The target is a DinB family protein from Bacteroidota: MNNLLKFQYQLVKESRAVVLRYLELQVQDDLLKGVDTFNGKSIAFMMVHVANTYIAWVGNFALAMQRPYYTESEFTMVAQLRTIFKDVDLIMEQFITGFATDTMRAVKGYKWADQYIETDAYSIFTHVLTHEFHHKGQIMTMGRLLGHTPPDTDVMRF

The starting binder is a nanobody, numbered sequentially along its chain: QVQLQESGGGLVQAGGSLRLSCAASGRTSSIALMGWFRQAPGKEREFVTAISWSDGSTNYADSVKGRFTISRDNAKNTAYLQMNSLKPEDTAVYYCAGHKDFFVRRRDDLDYWGQGTQVTVSS

Predicted starting complex, target first:
């Protein structure tokens, strides 16, 4: 079980590495440009949002780490994005390791101080991985709208 | 180590508007979530609205959607609540609250609370 989750997250990291290389080599300074059809949000904003979602659901909700969130305006280069995703990777390693000891443990709380949530570690794992891929699609579209043809970022790439 | 101070409450006629402010001071860099709760006489305190400090996204109770708008000014560490089309049932003490996390373990167990400001809507 633990090896399967490690393997799945490894595939996600490999796809993310392709995204980060595309941002570094092709998108470059357009990383910070607002895209009108995305309410003026930038690619940098979306990347930080993905990282904060891992922190929120895994680090803070599941693991109770009380980690601060990143603020988009503090990140202007891909190297900084690589650094925050290394932090995310460490959180996910701790989560996956703890997953093997209590995979069905209920996680309870109030999202927004309002919406009652009762879920489990497996659902949280699935949520953050699929959430990243949801926004990866948007990020690739934003890159294309800014004039940068995106690469294949699927998990299965040949 | 975070202090919250509400202002802007008062008396207003039904259909009117008020704007509440909540200024945060102290170790404000730890705040992830800010919002308002309210408590009417004889009722339990209820959620009104919240804003994420990191990305500005918002959540509203159904009873205030379309009438109330939460916003933030991160430079001033201040959240604002614009209350429009006020109704007598909006009469309550409004409490600003702040939390170090996006998730709360129990509904009313936020880290920081203001002292409250009275909003009274007359018919």
């Amino acid at each position: 079980m633990n090896n399967l989750l490690k393997f799945q997250y490894q595939l996600v990291k490999e796809s993310r590495a392709v995204v980060l290389r595309y941002l570094e080599l092709q998108v470059q300074d357009d990383l910070l440009k607002g895209v009108d059809t995305f309410n003026g949000k930038s690619i940098a904003f979306m990347m930080v949002h993905v990282a904060n979602t891992y922190i929120a659901w895994v680090g803070n909700f599941a693991l109770a780490m009380q980690r601060p969130y990143y603020t988009e305006s503090e990140f202007t280069m891909v190297a900084q994005l690589r650094t925050i995703f290394k932090d995310v990777d460490l959180i996910m390693e701790q989560f996956i390791t703890g997953f093997a000891t209590d995979t069905m443990r209920a996680v309870k709380g109030y999202k927004w101080a309002d919406q009652y949530i009762e879920t489990d570690a497996y659902s949280i794992f699935t949520h953050v991985l699929t959430h990243e891929f949801h926004h990866k699609g948007q990020i690739m579209t934003m890159g294309r709208l800014l004039g940068h043809t995106p690469p294949d970022t699927d998990v299965m790439r040949f | 180590q975070v202090q919250l101070q509400e202002s802007g409450g008062g008396l207003v006629q039904a259909g009117g508007s008020l704007r509440l402010s909540c200024a945060a001071s102290g170790r404000t860099s730890s705040i992830a979530l800010m919002g308002w709760f309210r408590q009417a006489p004889g009722k339990e305190r209820e959620f009104v609205t919240a804003i994420s400090w990191s990305d500005g996204s918002t959540n509203y109770a159904d009873s205030v959607k379309g009438r109330f708008t939460i916003s933030r000014d991160n430079a001033k560490n201040t959240a604002y609540l614009q209350m429009n089309s006020l109704k007598p049932e909006d009469t309550a003490v409004y409490y600003c609250a702040g939390h170090k996390d996006f998730f709360v373990r129990r509904r009313d167990d936020l880290d920081y609370w203001g002292q409250g400001t009275q909003v009274t809507v007359s018919s």

All structures and changes in binding here are predicted, not measured.

## D55W and N59Y

Does binding survive D55W and N59Y in CDR2 intact? Prediction: yes, and it improves.

D55 touches only the target's F45, while tryptophan also reaches K41, M46, H49 and H135, probably burying more surface. Y59 gives up asparagine's hydrogen bonds to target D114 and Q115 but rests against both, alongside W112. The pair becomes the baseline.

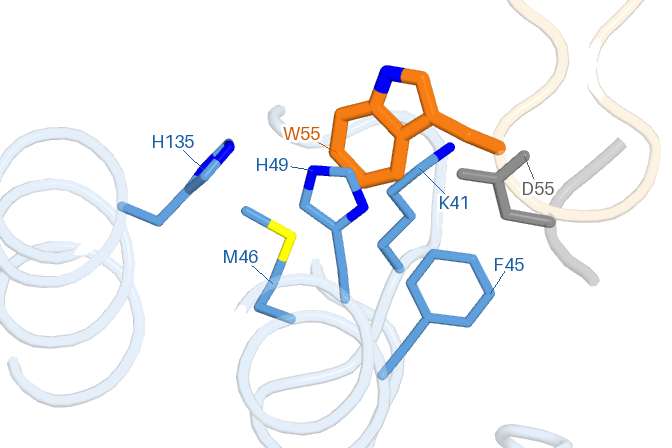
D55W beside target K41, F45, M46, H49 and H135, with the old side chain gray, the new one orange and target residues blue. Dashes in these pictures mark polar contacts in a single prediction; some don't hold up in repeat predictions, and the text doesn't count them.

## D108Y

Is the D108Y variant worth pursuing for binding? Prediction: yes, it binds better.

This CDR3 aspartate has no stable contact. Tyrosine lies against target D114 and forms a backbone hydrogen bond with A113. Removing a negative charge near D114 may also help. The baseline gains Y108.

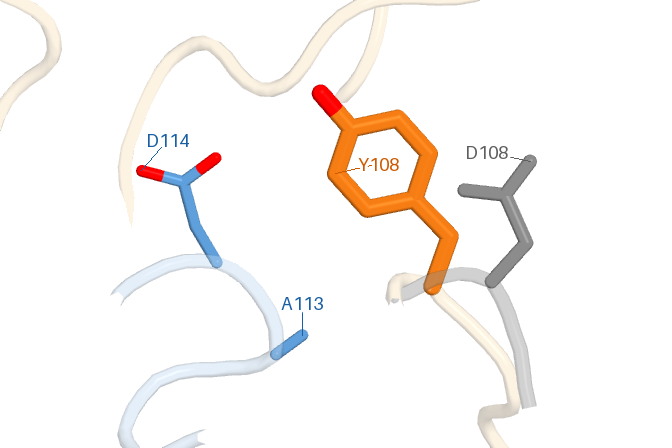
D108Y with target A113 and D114.

## R105L and Y108S

Are R105L and Y108S in CDR3 likely to strengthen binding? Prediction: no, they probably weaken it greatly.

R105 hydrogen-bonds to the target's backbone at F61 and K108, which leucine's hydrocarbon side chain cannot do. Serine loses Y108's hold on target A113 and D114. Either loss could be responsible.

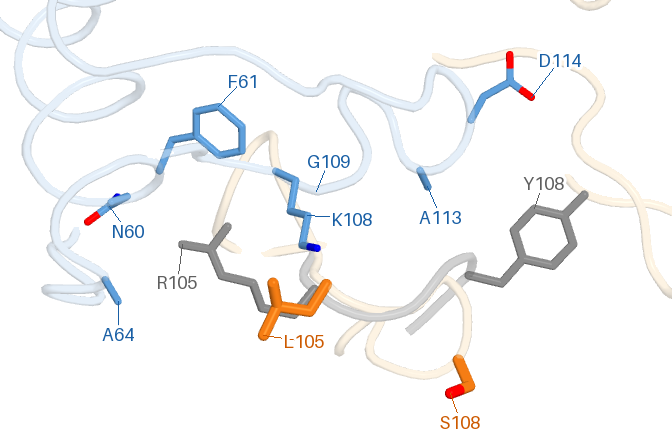
R105L and Y108S with target F61, K108, A113 and D114.

## R105G and R107S

Do R105G and R107S weaken or strengthen binding to the target? Prediction: they weaken it sharply.

Glycine drops R105's hydrogen bonds and only grazes target Y110. Serine loses R107's contact with Y110 and its salt bridge to D114. Both replacements seem too short to reach the arginines' partners.

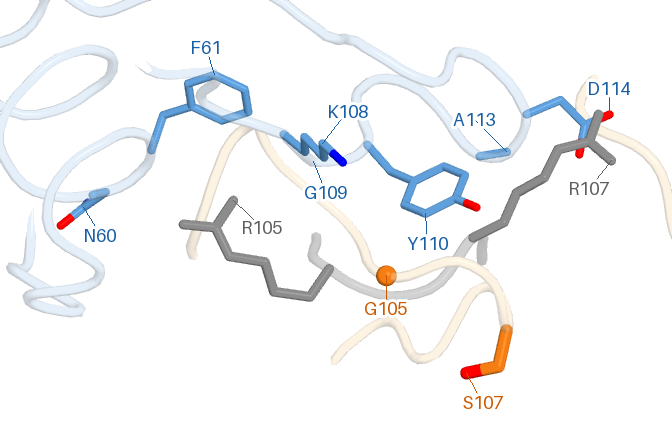
R105G and R107S with target F61, K108, Y110 and D114.

## F103L and R107A

Do F103L and R107A leave the binder's affinity intact? Prediction: no, affinity drops steeply.

F103, in CDR3, nestles among target A56, W57, F61 and K111. Leucine loses A56, suggesting a poorer fit. A107 still touches target Y110 but cannot form the salt bridge, so the cost may be shared.

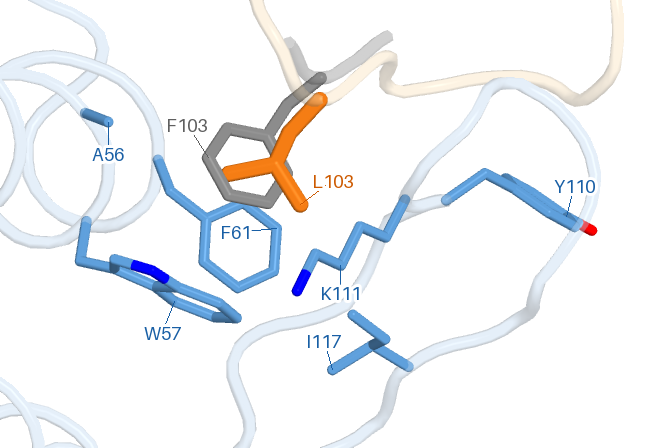
F103L with target A56, W57, F61 and K111.

## A32F and R105N

A32F with R105N: good idea or bad idea for binding? Prediction: bad idea; binding drops.

In CDR1, phenylalanine meets target Y69 just as alanine does, finding no new partner. Asparagine can donate hydrogen bonds, but appears too short to preserve R105's links to the target backbone. That loss is a plausible cause, though it is not isolated.

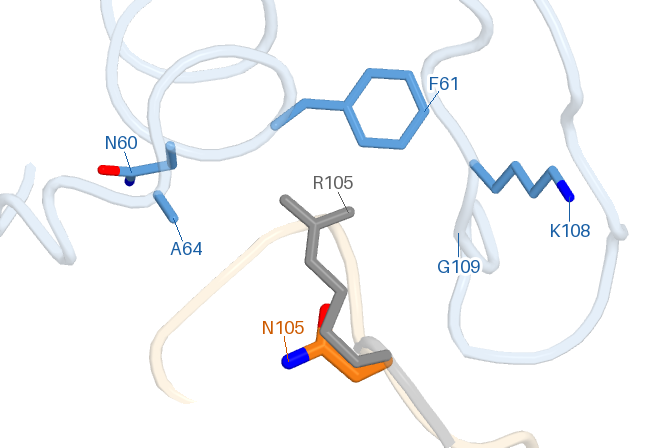
R105N with target N60, F61 and K108.

## R106E

Does binding survive R106E intact? Prediction: yes, essentially intact.

Arginine and glutamate both merely brush target Y110. This CDR3 position probably tolerates charge reversal because it contributes little to the interface. The baseline keeps R106.

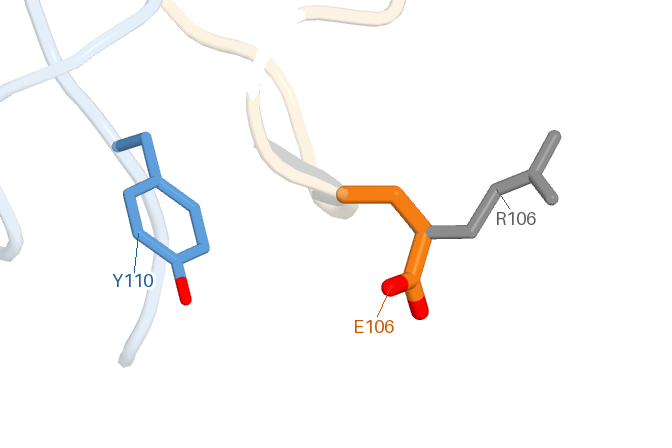
R106E with target Y110.

## L33F and S52A

Is the variant with L33F and S52A worth pursuing for binding? Prediction: yes, it binds better.

Positions 33 in CDR1 and 52 in CDR2 touch target W112 before and after. An aromatic ring and a less polar neighbor may suit that tryptophan better. The binder's F102 also gains contact with W112, and Y59 hydrogen-bonds to target D114. Both substitutions join the baseline, their individual shares unknown.

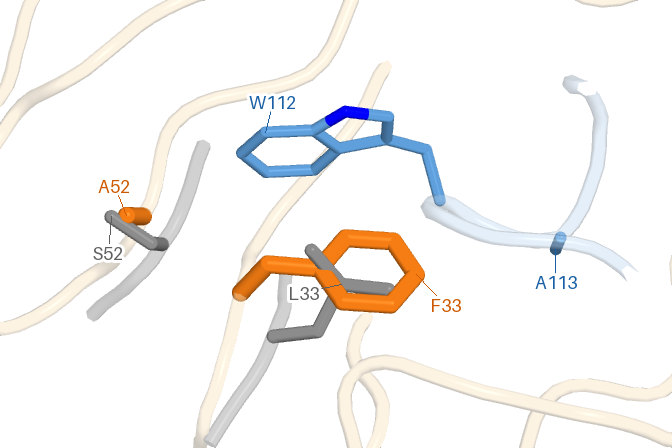
L33F and S52A with target W112 and A113.

## S57Y and R107D

Are S57Y and R107D likely to strengthen binding? Prediction: no, they probably weaken it a great deal.

Tyrosine at CDR2 position 57 firms up a marginal contact with target W112. Aspartate, however, loses R107's contacts and may be repelled by target D114. The binder's Y59 also lets go of D114, and Y108 loses its hydrogen bond to target A113.

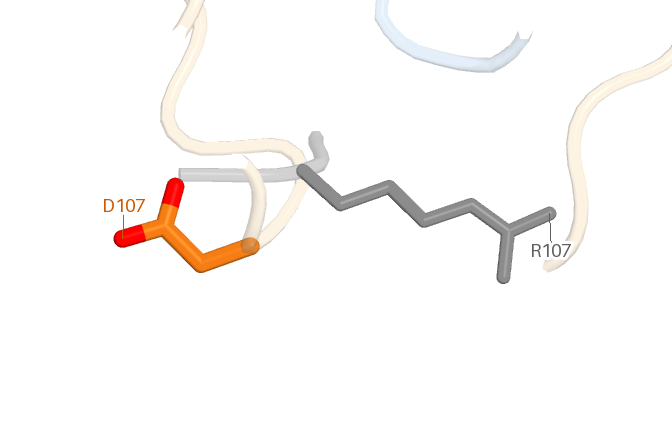
R107D, with the old binder overlaid on the new pose and no target residue near enough to draw.

## S57I and Y108L

Do S57I and Y108L weaken or strengthen binding? Prediction: they weaken it.

Isoleucine makes firmer contact with target W112 than serine does. L108 keeps the backbone hydrogen bond to target A113 but no longer rests against D114. The tyrosine ring may matter, although I57 could also be responsible.

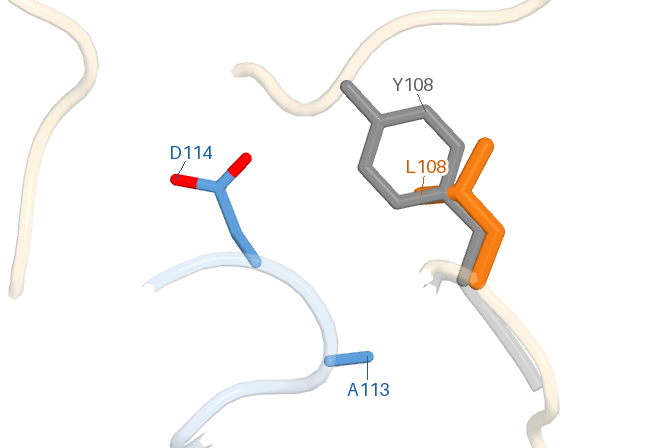
Y108L with target A113 and D114.

## F102E

Does F102E leave affinity intact? Prediction: no, affinity falls.

F102, in CDR3, lies against target Y69 and W112. Glutamate retains the W112 contact and backbone hydrogen bond, and adds a salt bridge to K111 and a backbone hydrogen bond to Y69. Yet it loses the packing against Y69, and the binder's A50 and Y59 lose contacts too. The polar gains apparently cannot repay the cost of putting a charge among aromatic rings.

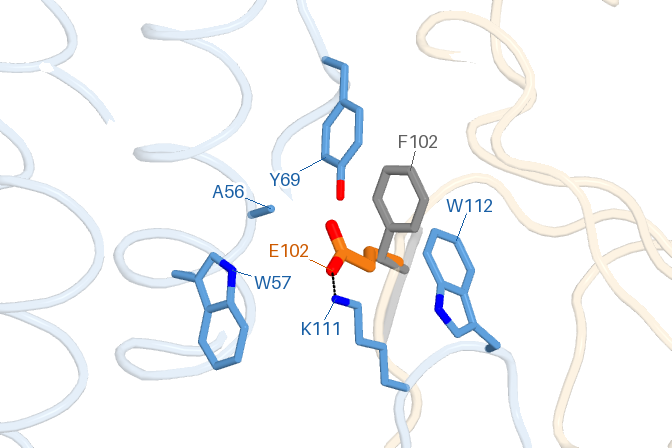
F102E with target Y69, K111 and W112.

## F33Y

F33Y: good idea or bad idea for binding? Prediction: neither, really; binding holds steady.

Tyrosine keeps phenylalanine's contact with target W112 and adds hydrogen bonds to the backbone of W112 and A113. These may only offset the cost of taking its hydroxyl out of water. F33 stays.

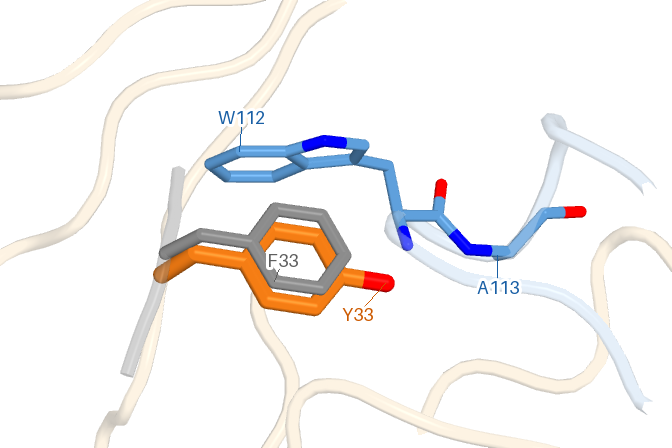
F33Y with target W112 and A113.

## R105Y

Does binding survive R105Y intact? Prediction: yes, about the same.

Tyrosine hydrogen-bonds to the target backbone at N60 and F61, where arginine uses F61 and K108. Given the leucine, glycine and asparagine variants, this position seems to need a long hydrogen-bond donor more than a charge. The baseline retains R105.

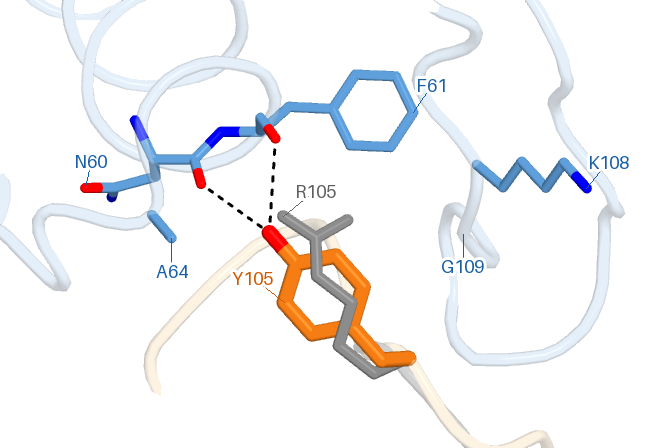
R105Y with target N60, F61 and K108.

## F33L and R107H

Is the variant with F33L and R107H worth pursuing for binding? Prediction: no, it binds worse.

Leucine still touches target W112, but the binder's A50 and F102 no longer nestle against it. Histidine, shorter than arginine and usually neutral, keeps target Y110 and loses the D114 salt bridge. Both changes could contribute.

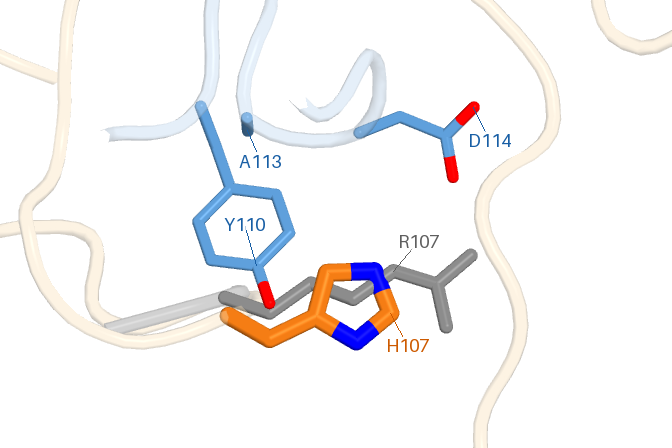
R107H with target Y110, A113 and D114.

## W55D

Is W55D likely to strengthen binding? Prediction: no, it probably weakens it.

Restoring aspartate keeps target F45 and gains a hydrogen bond to H49, but sacrifices tryptophan's broad contact with K41, M46, H49 and H135. The binder's S54 also loses its hydrogen bond to target E72. Made alone, this reversal supports a real role for W55 in the earlier predicted gain.

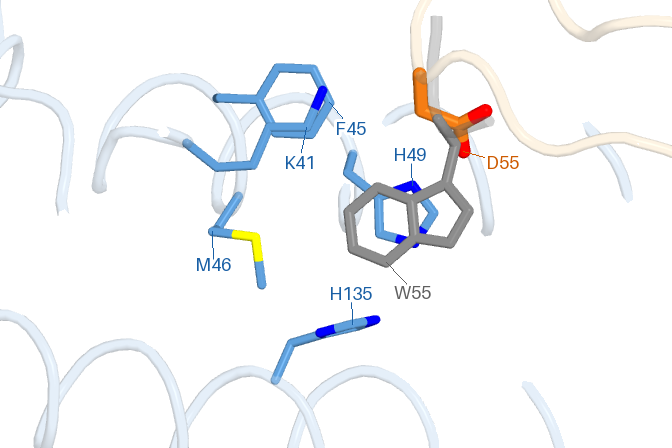
W55D with target K41, F45, M46, H49 and H135.

## W55D and F103M

Do W55D and F103M weaken or strengthen binding? Prediction: they weaken it severely.

D55 again shrinks the contact to target F45. Methionine reaches target I117 but, like leucine, loses A56, while the binder's R105 loses its hydrogen bonds to the target backbone. The predicted drop exceeds that of W55D alone, suggesting that F103's flat ring fits this site better than a flexible chain.

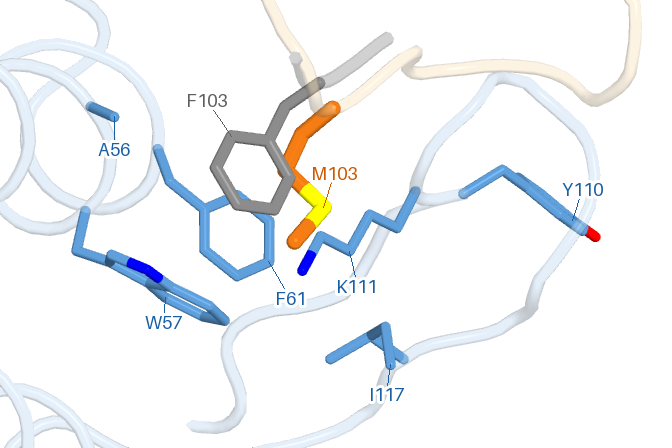
F103M with target A56, W57, F61, K111 and I117.

## What this target wants

The best design carries L33F, S52A, D55W, N59Y and D108Y. It has a confidently modelled interface and is predicted to bind far better than the start: QVQLQESGGGLVQAGGSLRLSCAASGRTSSIAFMGWFRQAPGKEREFVTAIAWSWGSTYYADSVKGRFTISRDNAKNTAYLQMNSLKPEDTAVYYCAGHKDFFVRRRYDLDYWGQGTQVTVSS

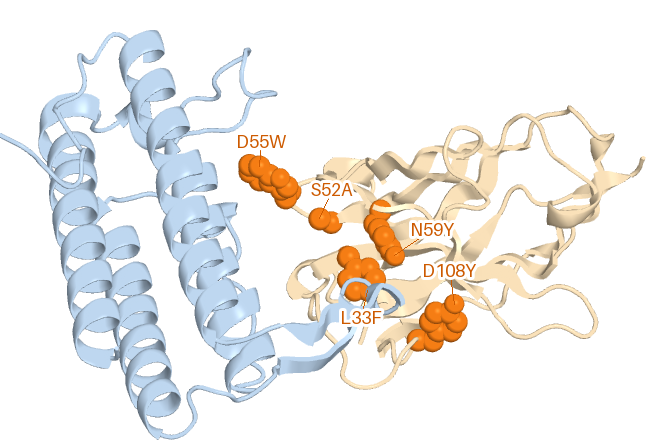
The final complex, with the target pale blue, the binder pale orange and side chains that differ from the start as orange spheres.

The predictions favor aromatic side chains across much of the interface: W55 over the target patch around F45 and H49, F102 against target Y69 and W112, and F103 beside target W57 and F61. Around target W112, they favor phenylalanine or tyrosine at binder position 33, with A52 and Y59, though those two were only introduced in pairs.

In CDR3, they favor Y108 against target D114 and a long donor, arginine or tyrosine, at 105 to reach the target backbone. R107 appears worth keeping for its salt bridge to D114: every variant replacing it fares worse, although each carries another substitution. Position 106 looks tolerant.

The predictions argue against acidic residues at binder positions 55, 102, 107 and 108, against shortening 105 or 107, and against removing the ring at 103. Extra hydrogen bonds alone bring no expected gain at 33, and they fail to make up for lost aromatic contact at 55 or 102.